# Reading a nanobody's interface with a cyanobacterial thioredoxin family protein

The starting design is a nanobody that sets all three of its CDR loops against a thioredoxin family protein from Cyanobacteriota, covering a helical patch, nearby strands and a loop.

Target sequence: MRIILYSKPGCHLCEGLQEKLEQIQNLKFELEIRDITTRDDWFQAYQYEVPVLFLADRRSKGIEDAGNERPLPRPSPRVTVQQLESTLKKYL

Starting nanobody: QLQLVESGGGLVQAGGSMRLSCAASGTLFGYWVGWHRQAPGKQRELVAKIFGLVTEYDDSVKGRFTISRDNTKNTVYLQMNSLKVEDTAVYYCAAENLNYDDEIYWGQGTQVTVSS

This is the structural model for those sequences.
């Protein structure tokens, strides 16, 4: 399982969410951080929405996985690590 | 409250093309936005939906229909090519907020009629 976080430099909400995701101990996932300023298509899509979370259920060998990304609800800035973990478990 | 207004429907010959627009009264950030259709005597079914760069299509329209969005205009488009008589339906724009999963906003619908 892989969780994608779309982020940008200077986004305090993005930094806080990333720190909480990194503290989760009872749920196994790979965390991928995507800086939207490095890709124009990401920037155009998400510049007003960051932080944005996606669930990706697998990687294709040798090629980028197409279309198996599912958006997750945006957590409250006040979410605890335990609350975040519980929410993510609903989508596994 | 988010309001959705569809436009672009009408009569078209089979094999033709048509583009539907769905204009929103506010931001579509945080929404799955999509098109559903309801043919006479059938239940409303999902046609296509978009969130950011992610799109999903019903198998019956893959390769023929393309959903896109313009965030500067709060508008979502459905480009329909190679239309078939079976595509005849009322097309509804819908927006579903990821954070409030019990709320779906619907447009009033636009008729698409494909004649042979």
């Amino acid at each position: 399982m892989r969780i994608i976080l779309y982020s940008k430099p200077g986004c305090h909400l993005c930094e806080g969410l990333q720190e909480k995701l990194e503290q989760i101990q009872n749920l196994k996932f790979e965390l991928e951080i995507r800086d939207i300023t490095t890709r124009d298509d990401w920037f155009q899509a998400y510049q007003y929405e960051v932080p944005v979370l996606f669930l990706a259920d697998r990687r294709s060998k040798g090629i980028e996985d197409a279309g198996n990304e599912r958006p997750l609800p945006r957590p409250s800035p006040r979410v605890t690590v335990q609350q975040l973990e519980s929410t993510l478990k609903k989508y596994l | 409250q988010l309001q959705l207004v569809e436009s672009g429907g009408g009569l078209v010959q089979a094999g033709g093309s048509m583009r539907l627009s769905c204009a929103a009264s506010g931001t579509l950030f945080g929404y799955w936005v999509g098109w559903h259709r309801q043919a006479p005597g059938k239940q409303r079914e999902l046609v296509a939906k978009i969130f950011g760069l992610v799109t999903e299509y019903d198998d019956s329209v893959k390769g023929r229909f393309t959903i896109s969005r313009d965030n500067t205009k709060n508008t979502v488009y459905l480009q329909m090519n190679s239309l078939k008589v079976e595509d005849t339906a009322v097309y509804y724009c819908a927006a579903e907020n990821l954070n409030y999963d019990d709320e779906i906003y619907w447009g009033q619908g636009t008729q698409v009629t494909v004649s042979s």

Numbering runs sequentially along each chain, with no antibody scheme. In CDR1, Phe29 rests against the target's Tyr48 and Glu49, the Gly30 backbone hydrogen-bonds to that glutamate, and Trp32 meets target Pro71. In CDR2, Phe51 lies against target Phe54 and Pro71, and Val54 also meets Phe54. The binder's Leu53 nestles among target Asp41, Trp42, Ala45 and Tyr46, with a backbone hydrogen bond to the tyrosine. In CDR3, Leu98 leans on target Pro71, while Asn99 meets target Pro73 and hydrogen-bonds to the backbone of Arg74.

All structures and outcomes here are computed rather than measured, so real binding may differ. Each variant is built on, and compared with, the best design so far, called the template.

## CDR2 beside the helical patch

Is glycine 52 to tyrosine a help, a hindrance or neither? A large hindrance, by prediction. The binder's Gly52 only grazes target Ala45 and Tyr46, and with tyrosine there the nanobody cannot be placed reliably. There may be no room for a ring.

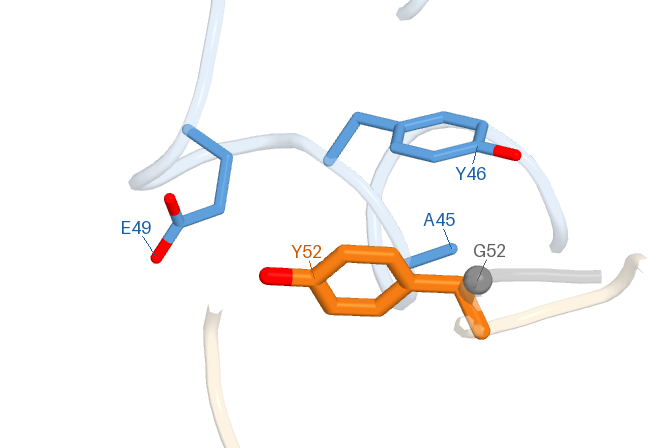
Glycine 52 to tyrosine, with the old side chain gray, the new one orange, and target Ala45, Tyr46 and Glu49 blue. Here and below, any dashes link polar atoms that lie close in one sampled model; the text goes by what most predictions agree on, which may be fewer bonds.

Do tryptophan 32 to tyrosine, glycine 52 to asparagine and asparagine 99 to proline leave binding unchanged? No, predicted binding falls sharply. No dependable complex emerges. Proline cannot donate a hydrogen bond to target Arg74, and tyrosine offers Pro71 a smaller ring, but the edits' effects cannot be separated.

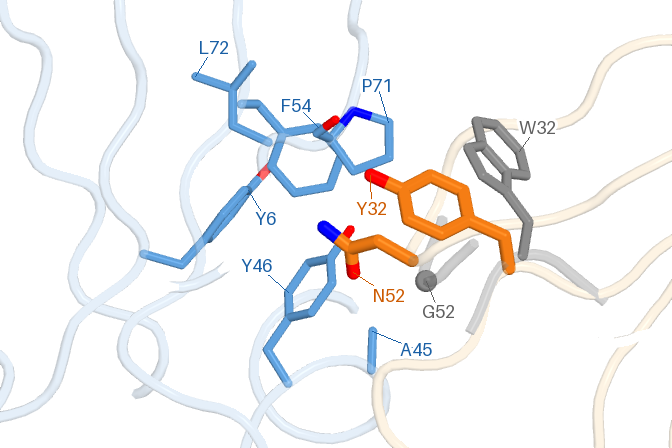
Glycine 52 to asparagine and tryptophan 32 to tyrosine, laid onto the template's pose, with target Tyr6, Ala45, Tyr46, Phe54 and Pro71.

Does the glycine 52 to tryptophan variant lose or gain affinity? It is predicted to lose a great deal. Its placement is uncertain, as with tyrosine, which again suggests crowding beside target Ala45 and Tyr46.

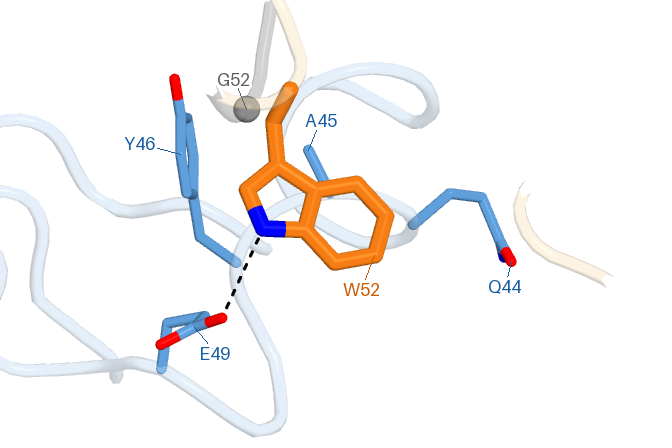
Glycine 52 to tryptophan, with target Gln44, Ala45, Tyr46 and Glu49.

What is the verdict on glycine 52 to serine, leucine 53 to isoleucine and asparagine 99 to arginine? A major hindrance to modelled binding, leaving no convincing arrangement. Serine is small, so the loop may need glycine's backbone freedom as well as its size. However, the other edits replace residues that contact the target's helical patch and loop, and either could be responsible.

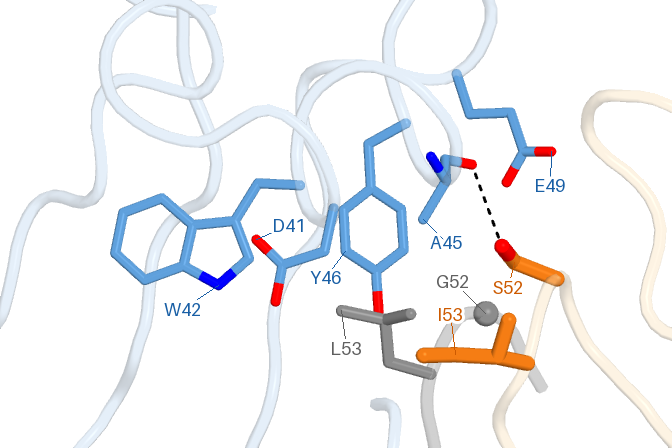
Leucine 53 to isoleucine and glycine 52 to serine, with target Asp41, Trp42, Ala45, Tyr46 and Glu49.

## CDR3 and the target's prolines

Does leucine 98 to isoleucine leave binding unchanged? No, predicted binding goes up, and this variant becomes the template. Leucine presses on target Pro71, whereas isoleucine only skims the stretch from Pro71 to Arg74, so its own contacts do not explain the gain. Branching nearer the backbone may shift how the nanobody sits, since its Phe51 now also reaches target Glu49 and Val52.

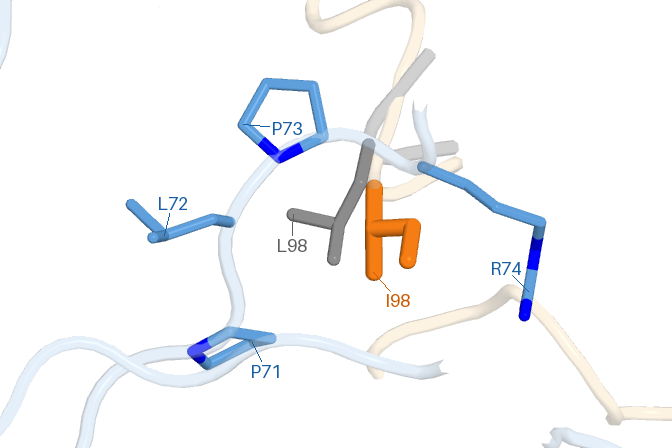
Leucine 98 to isoleucine, with target Pro71, Leu72, Pro73 and Arg74.

## CDR1 and CDR2 across helices and strands

Is affinity lost or gained with phenylalanine 29 to tyrosine, phenylalanine 51 to arginine and leucine 53 to methionine? Much of the predicted affinity is lost, and the complex is poorly defined. One plausible cost is putting a charge where Phe51 meets the target's nonpolar Val52, Phe54 and Pro71, though that edit is not isolated.

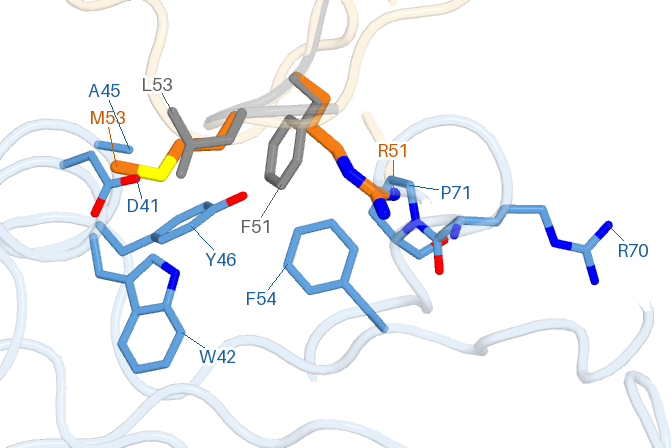
Leucine 53 to methionine and phenylalanine 51 to arginine, laid onto the template's pose, with target Trp42, Tyr46, Phe54 and Pro71.

Does leucine 53 to phenylalanine help, hinder or do neither? It severely hinders computed binding. Leucine's seat among target Asp41, Trp42, Ala45 and Tyr46 gives way to an uncertain placement. Both side chains are hydrophobic, so the site probably selects for size and shape.

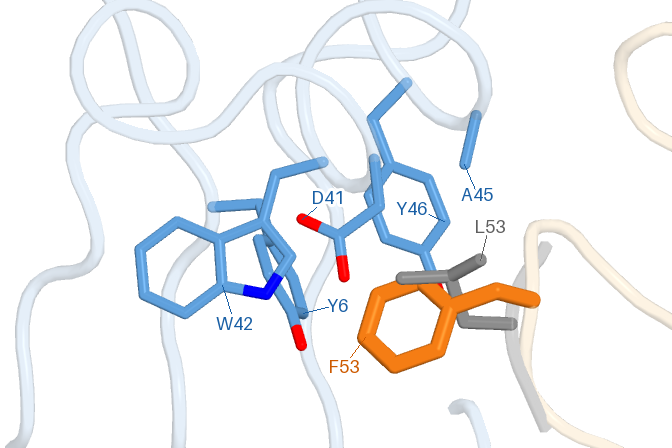
Leucine 53 to phenylalanine, with target Tyr6, Asp41, Trp42, Ala45 and Tyr46.

Is binding unchanged by glycine 30 to arginine with phenylalanine 51 to isoleucine? No, it is expected to drop steeply. The binder's Arg30 loses the backbone hydrogen bond to target Glu49 and lies against target Arg74, where the like charges may repel. Ile51 keeps only target Pro71 of the ring's former partners. In CDR3, Ile98 settles against that proline, but Asn99 loses its packing with Arg74.

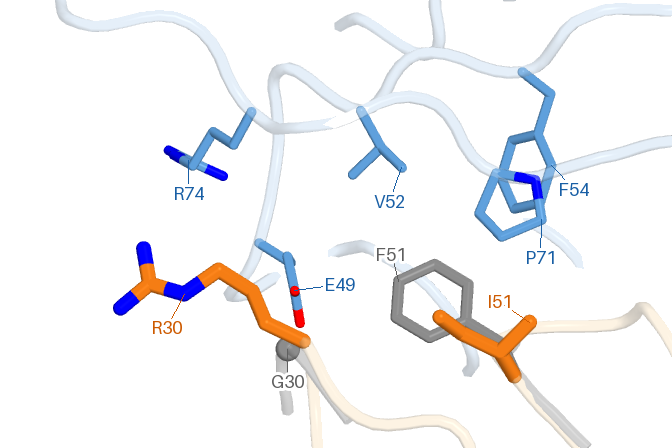
Phenylalanine 51 to isoleucine and glycine 30 to arginine, with target Glu49, Val52, Phe54, Pro71 and Arg74.

Does pairing tryptophan 32 to leucine with leucine 53 to histidine lose or gain affinity? It brings a large predicted loss. His53 keeps the backbone bond and adds hydrogen bonds to target Trp42 and Tyr46, but trades contact with Asp41 and Ala45 for Tyr6. Leu32 no longer holds target Pro71, and Asn99 loses its packing against target Pro73 and Arg74. The added hydrogen bonds apparently cannot repay these losses.

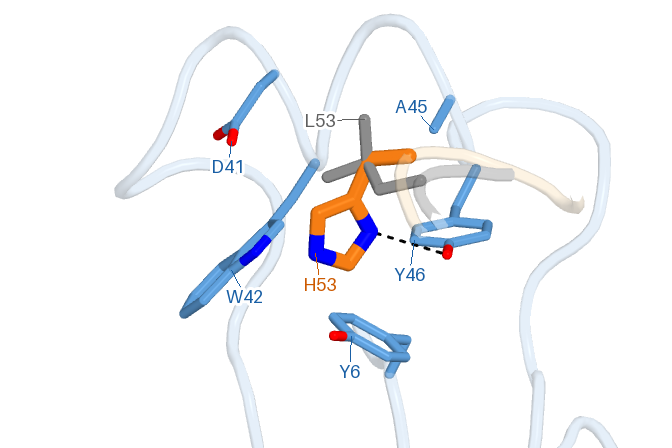
Leucine 53 to histidine, with target Tyr6, Asp41, Trp42, Ala45 and Tyr46.

Are glycine 30 to leucine and aspartate 101 to proline a help, a hindrance or neither? A help, in the prediction, and both enter the template. Leu30 keeps the backbone hydrogen bond to target Glu49 and adds side-chain contact with it. Binder position 101 has no lasting target contact before or after, though proline might stiffen CDR3. Either edit could account for the gain.

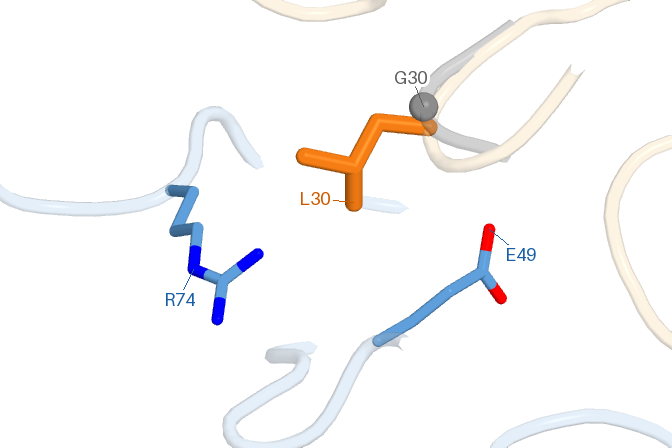
Glycine 30 to leucine, with target Glu49 and Arg74.

Do leucine 28 to asparagine, leucine 30 to tyrosine and leucine 53 to tyrosine leave binding as it is? No, modelled binding is far weaker. Position 28 still just brushes target Glu49, but Tyr30 leaves that glutamate for target Val52, Pro73, Arg74 and a hydrogen bond to the Leu72 backbone. Tyr53 hydrogen-bonds to target Tyr6 and Trp42 while losing the backbone bond to Tyr46.

The binder's Phe29 also lets go of Glu49, and its framework Asn71 bonds to the backbone of target Gln44. The bulky rings seem to push the interface into a less favorable arrangement.

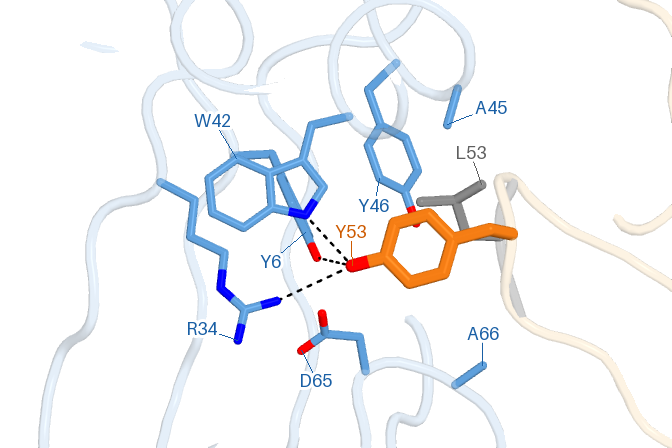
Leucine 53 to tyrosine, with target Tyr6, Trp42, Ala45, Tyr46 and Ala66.

## CDR2 over the strands

Is affinity lost or gained with phenylalanine 51 to tryptophan and glycine 52 to leucine? Predicted affinity falls a long way, with no trustworthy fit. Both edits add bulk, one over target Val52, Phe54 and Pro71 and the other beside Ala45 and Tyr46, so either may crowd the surface.

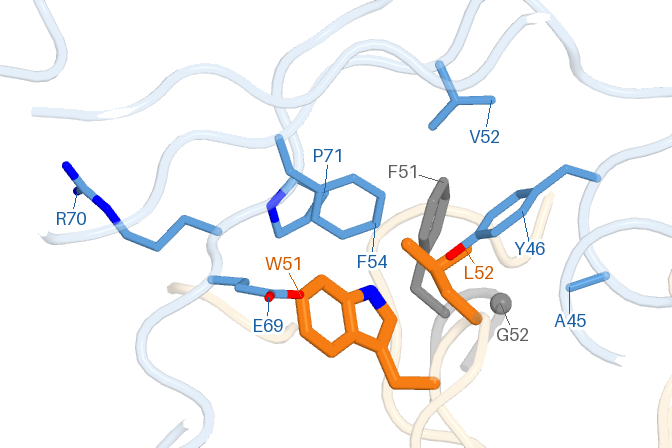
Phenylalanine 51 to tryptophan and glycine 52 to leucine, with target Ala45, Tyr46, Val52, Phe54 and Pro71.

What is the verdict on phenylalanine 51 to tryptophan alone? A large predicted hindrance. Even with Gly52 intact, the nanobody finds no reliable placement. The target surface formed by Val52, Phe54 and Pro71 appears to suit a single ring better than the broader indole.

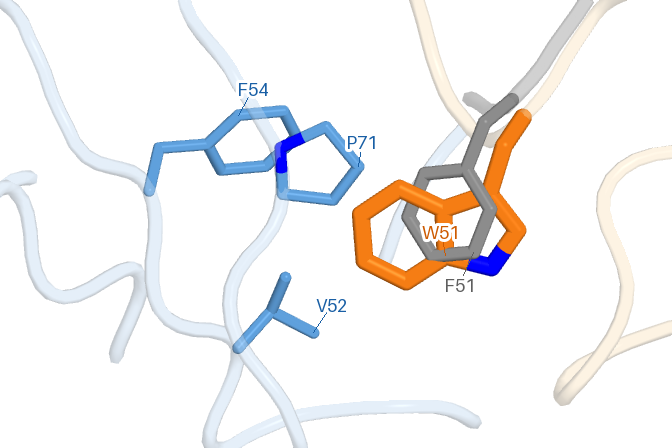
Phenylalanine 51 to tryptophan, with target Val52, Phe54 and Pro71.

## The loops around target Tyr48 and Glu49

Do phenylalanine 29 to valine and tyrosine 31 to phenylalanine leave binding unchanged? Yes, predicted binding is about the same, and the template stays. Val29 meets target Tyr48 and Glu49 as phenylalanine does, suggesting that the ring is dispensable. Neither residue at binder position 31 touches the target consistently.

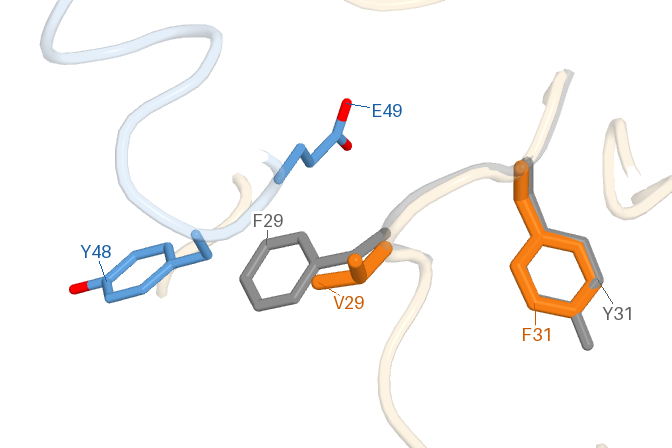
Phenylalanine 29 to valine and tyrosine 31 to phenylalanine, with target Tyr48 and Glu49.

Does the variant with phenylalanine 51 to isoleucine and leucine 53 to methionine lose or gain affinity? It is predicted to lose heavily, and its position on the target is unclear. Both replacements are hydrophobic, so a poorer shape match to the target's strands, helical patch or both is a likely cause.

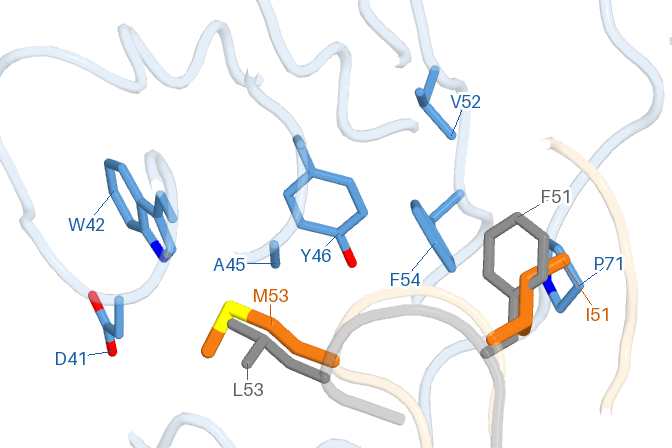
Leucine 53 to methionine and phenylalanine 51 to isoleucine, with target Trp42, Tyr46, Val52, Phe54 and Pro71.

Do phenylalanine 29 to valine, leucine 30 to glycine and asparagine 97 to serine help, hinder or do neither? They help predicted binding, and all three are carried forward. Val29 keeps contact with target Tyr48 and Glu49, while Gly30 gives up leucine's packing but retains the backbone hydrogen bond. Binder position 97 still makes no steady contact. Phe51 regains contact with target Glu49, perhaps because a slimmer CDR1 lets it settle closer, but no single edit can be credited.

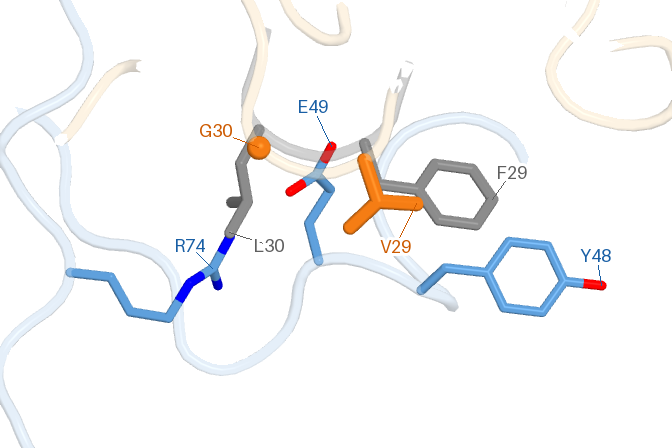
Phenylalanine 29 to valine and leucine 30 to glycine, with target Tyr48, Glu49 and Arg74.

## The whole interface

This last variant is the best overall, with a confidently modelled interface and far better predicted binding than the start. It carries phenylalanine 29 to valine, asparagine 97 to serine, leucine 98 to isoleucine and aspartate 101 to proline.

Final nanobody: QLQLVESGGGLVQAGGSMRLSCAASGTLVGYWVGWHRQAPGKQRELVAKIFGLVTEYDDSVKGRFTISRDNTKNTVYLQMNSLKVEDTAVYYCAAESINYPDEIYWGQGTQVTVSS

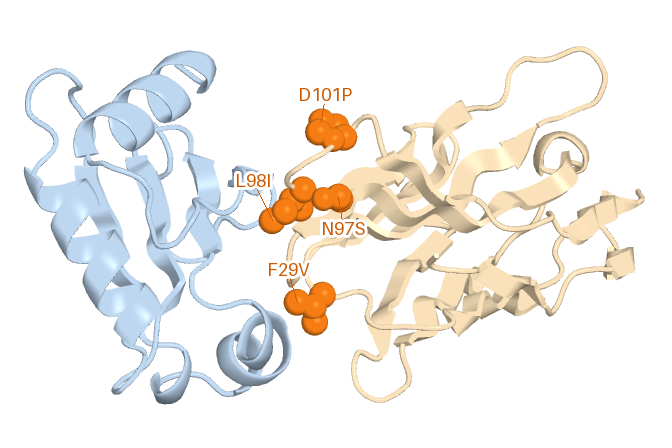
The final complex, with the target pale blue, the binder pale orange and side chains that differ from the start as orange spheres.

The predictions favor a closely fitted CDR2: phenylalanine at 51 over target Val52, Phe54 and Pro71, glycine at 52, and leucine at 53 against the helical patch, its backbone bonded to target Tyr46. Every variant that alters this trio fares far worse, although many carry other edits too. Beside it, Val54 rests on target Phe54 and Glu69.

In CDR1, they favor a hydrophobic residue at 29, where valine suffices, glycine or leucine at 30 with its backbone bonded to target Glu49, and keeping Trp32 on target Pro71. In CDR3, they favor isoleucine over leucine at 98 and keeping Asn99 bonded to the backbone of target Arg74, though neither Trp32 nor Asn99 is tested alone.

They argue against added bulk at binder positions 51 to 53, probably against positive charge near target Arg74, and against trading snug nonpolar contacts for extra hydrogen bonds.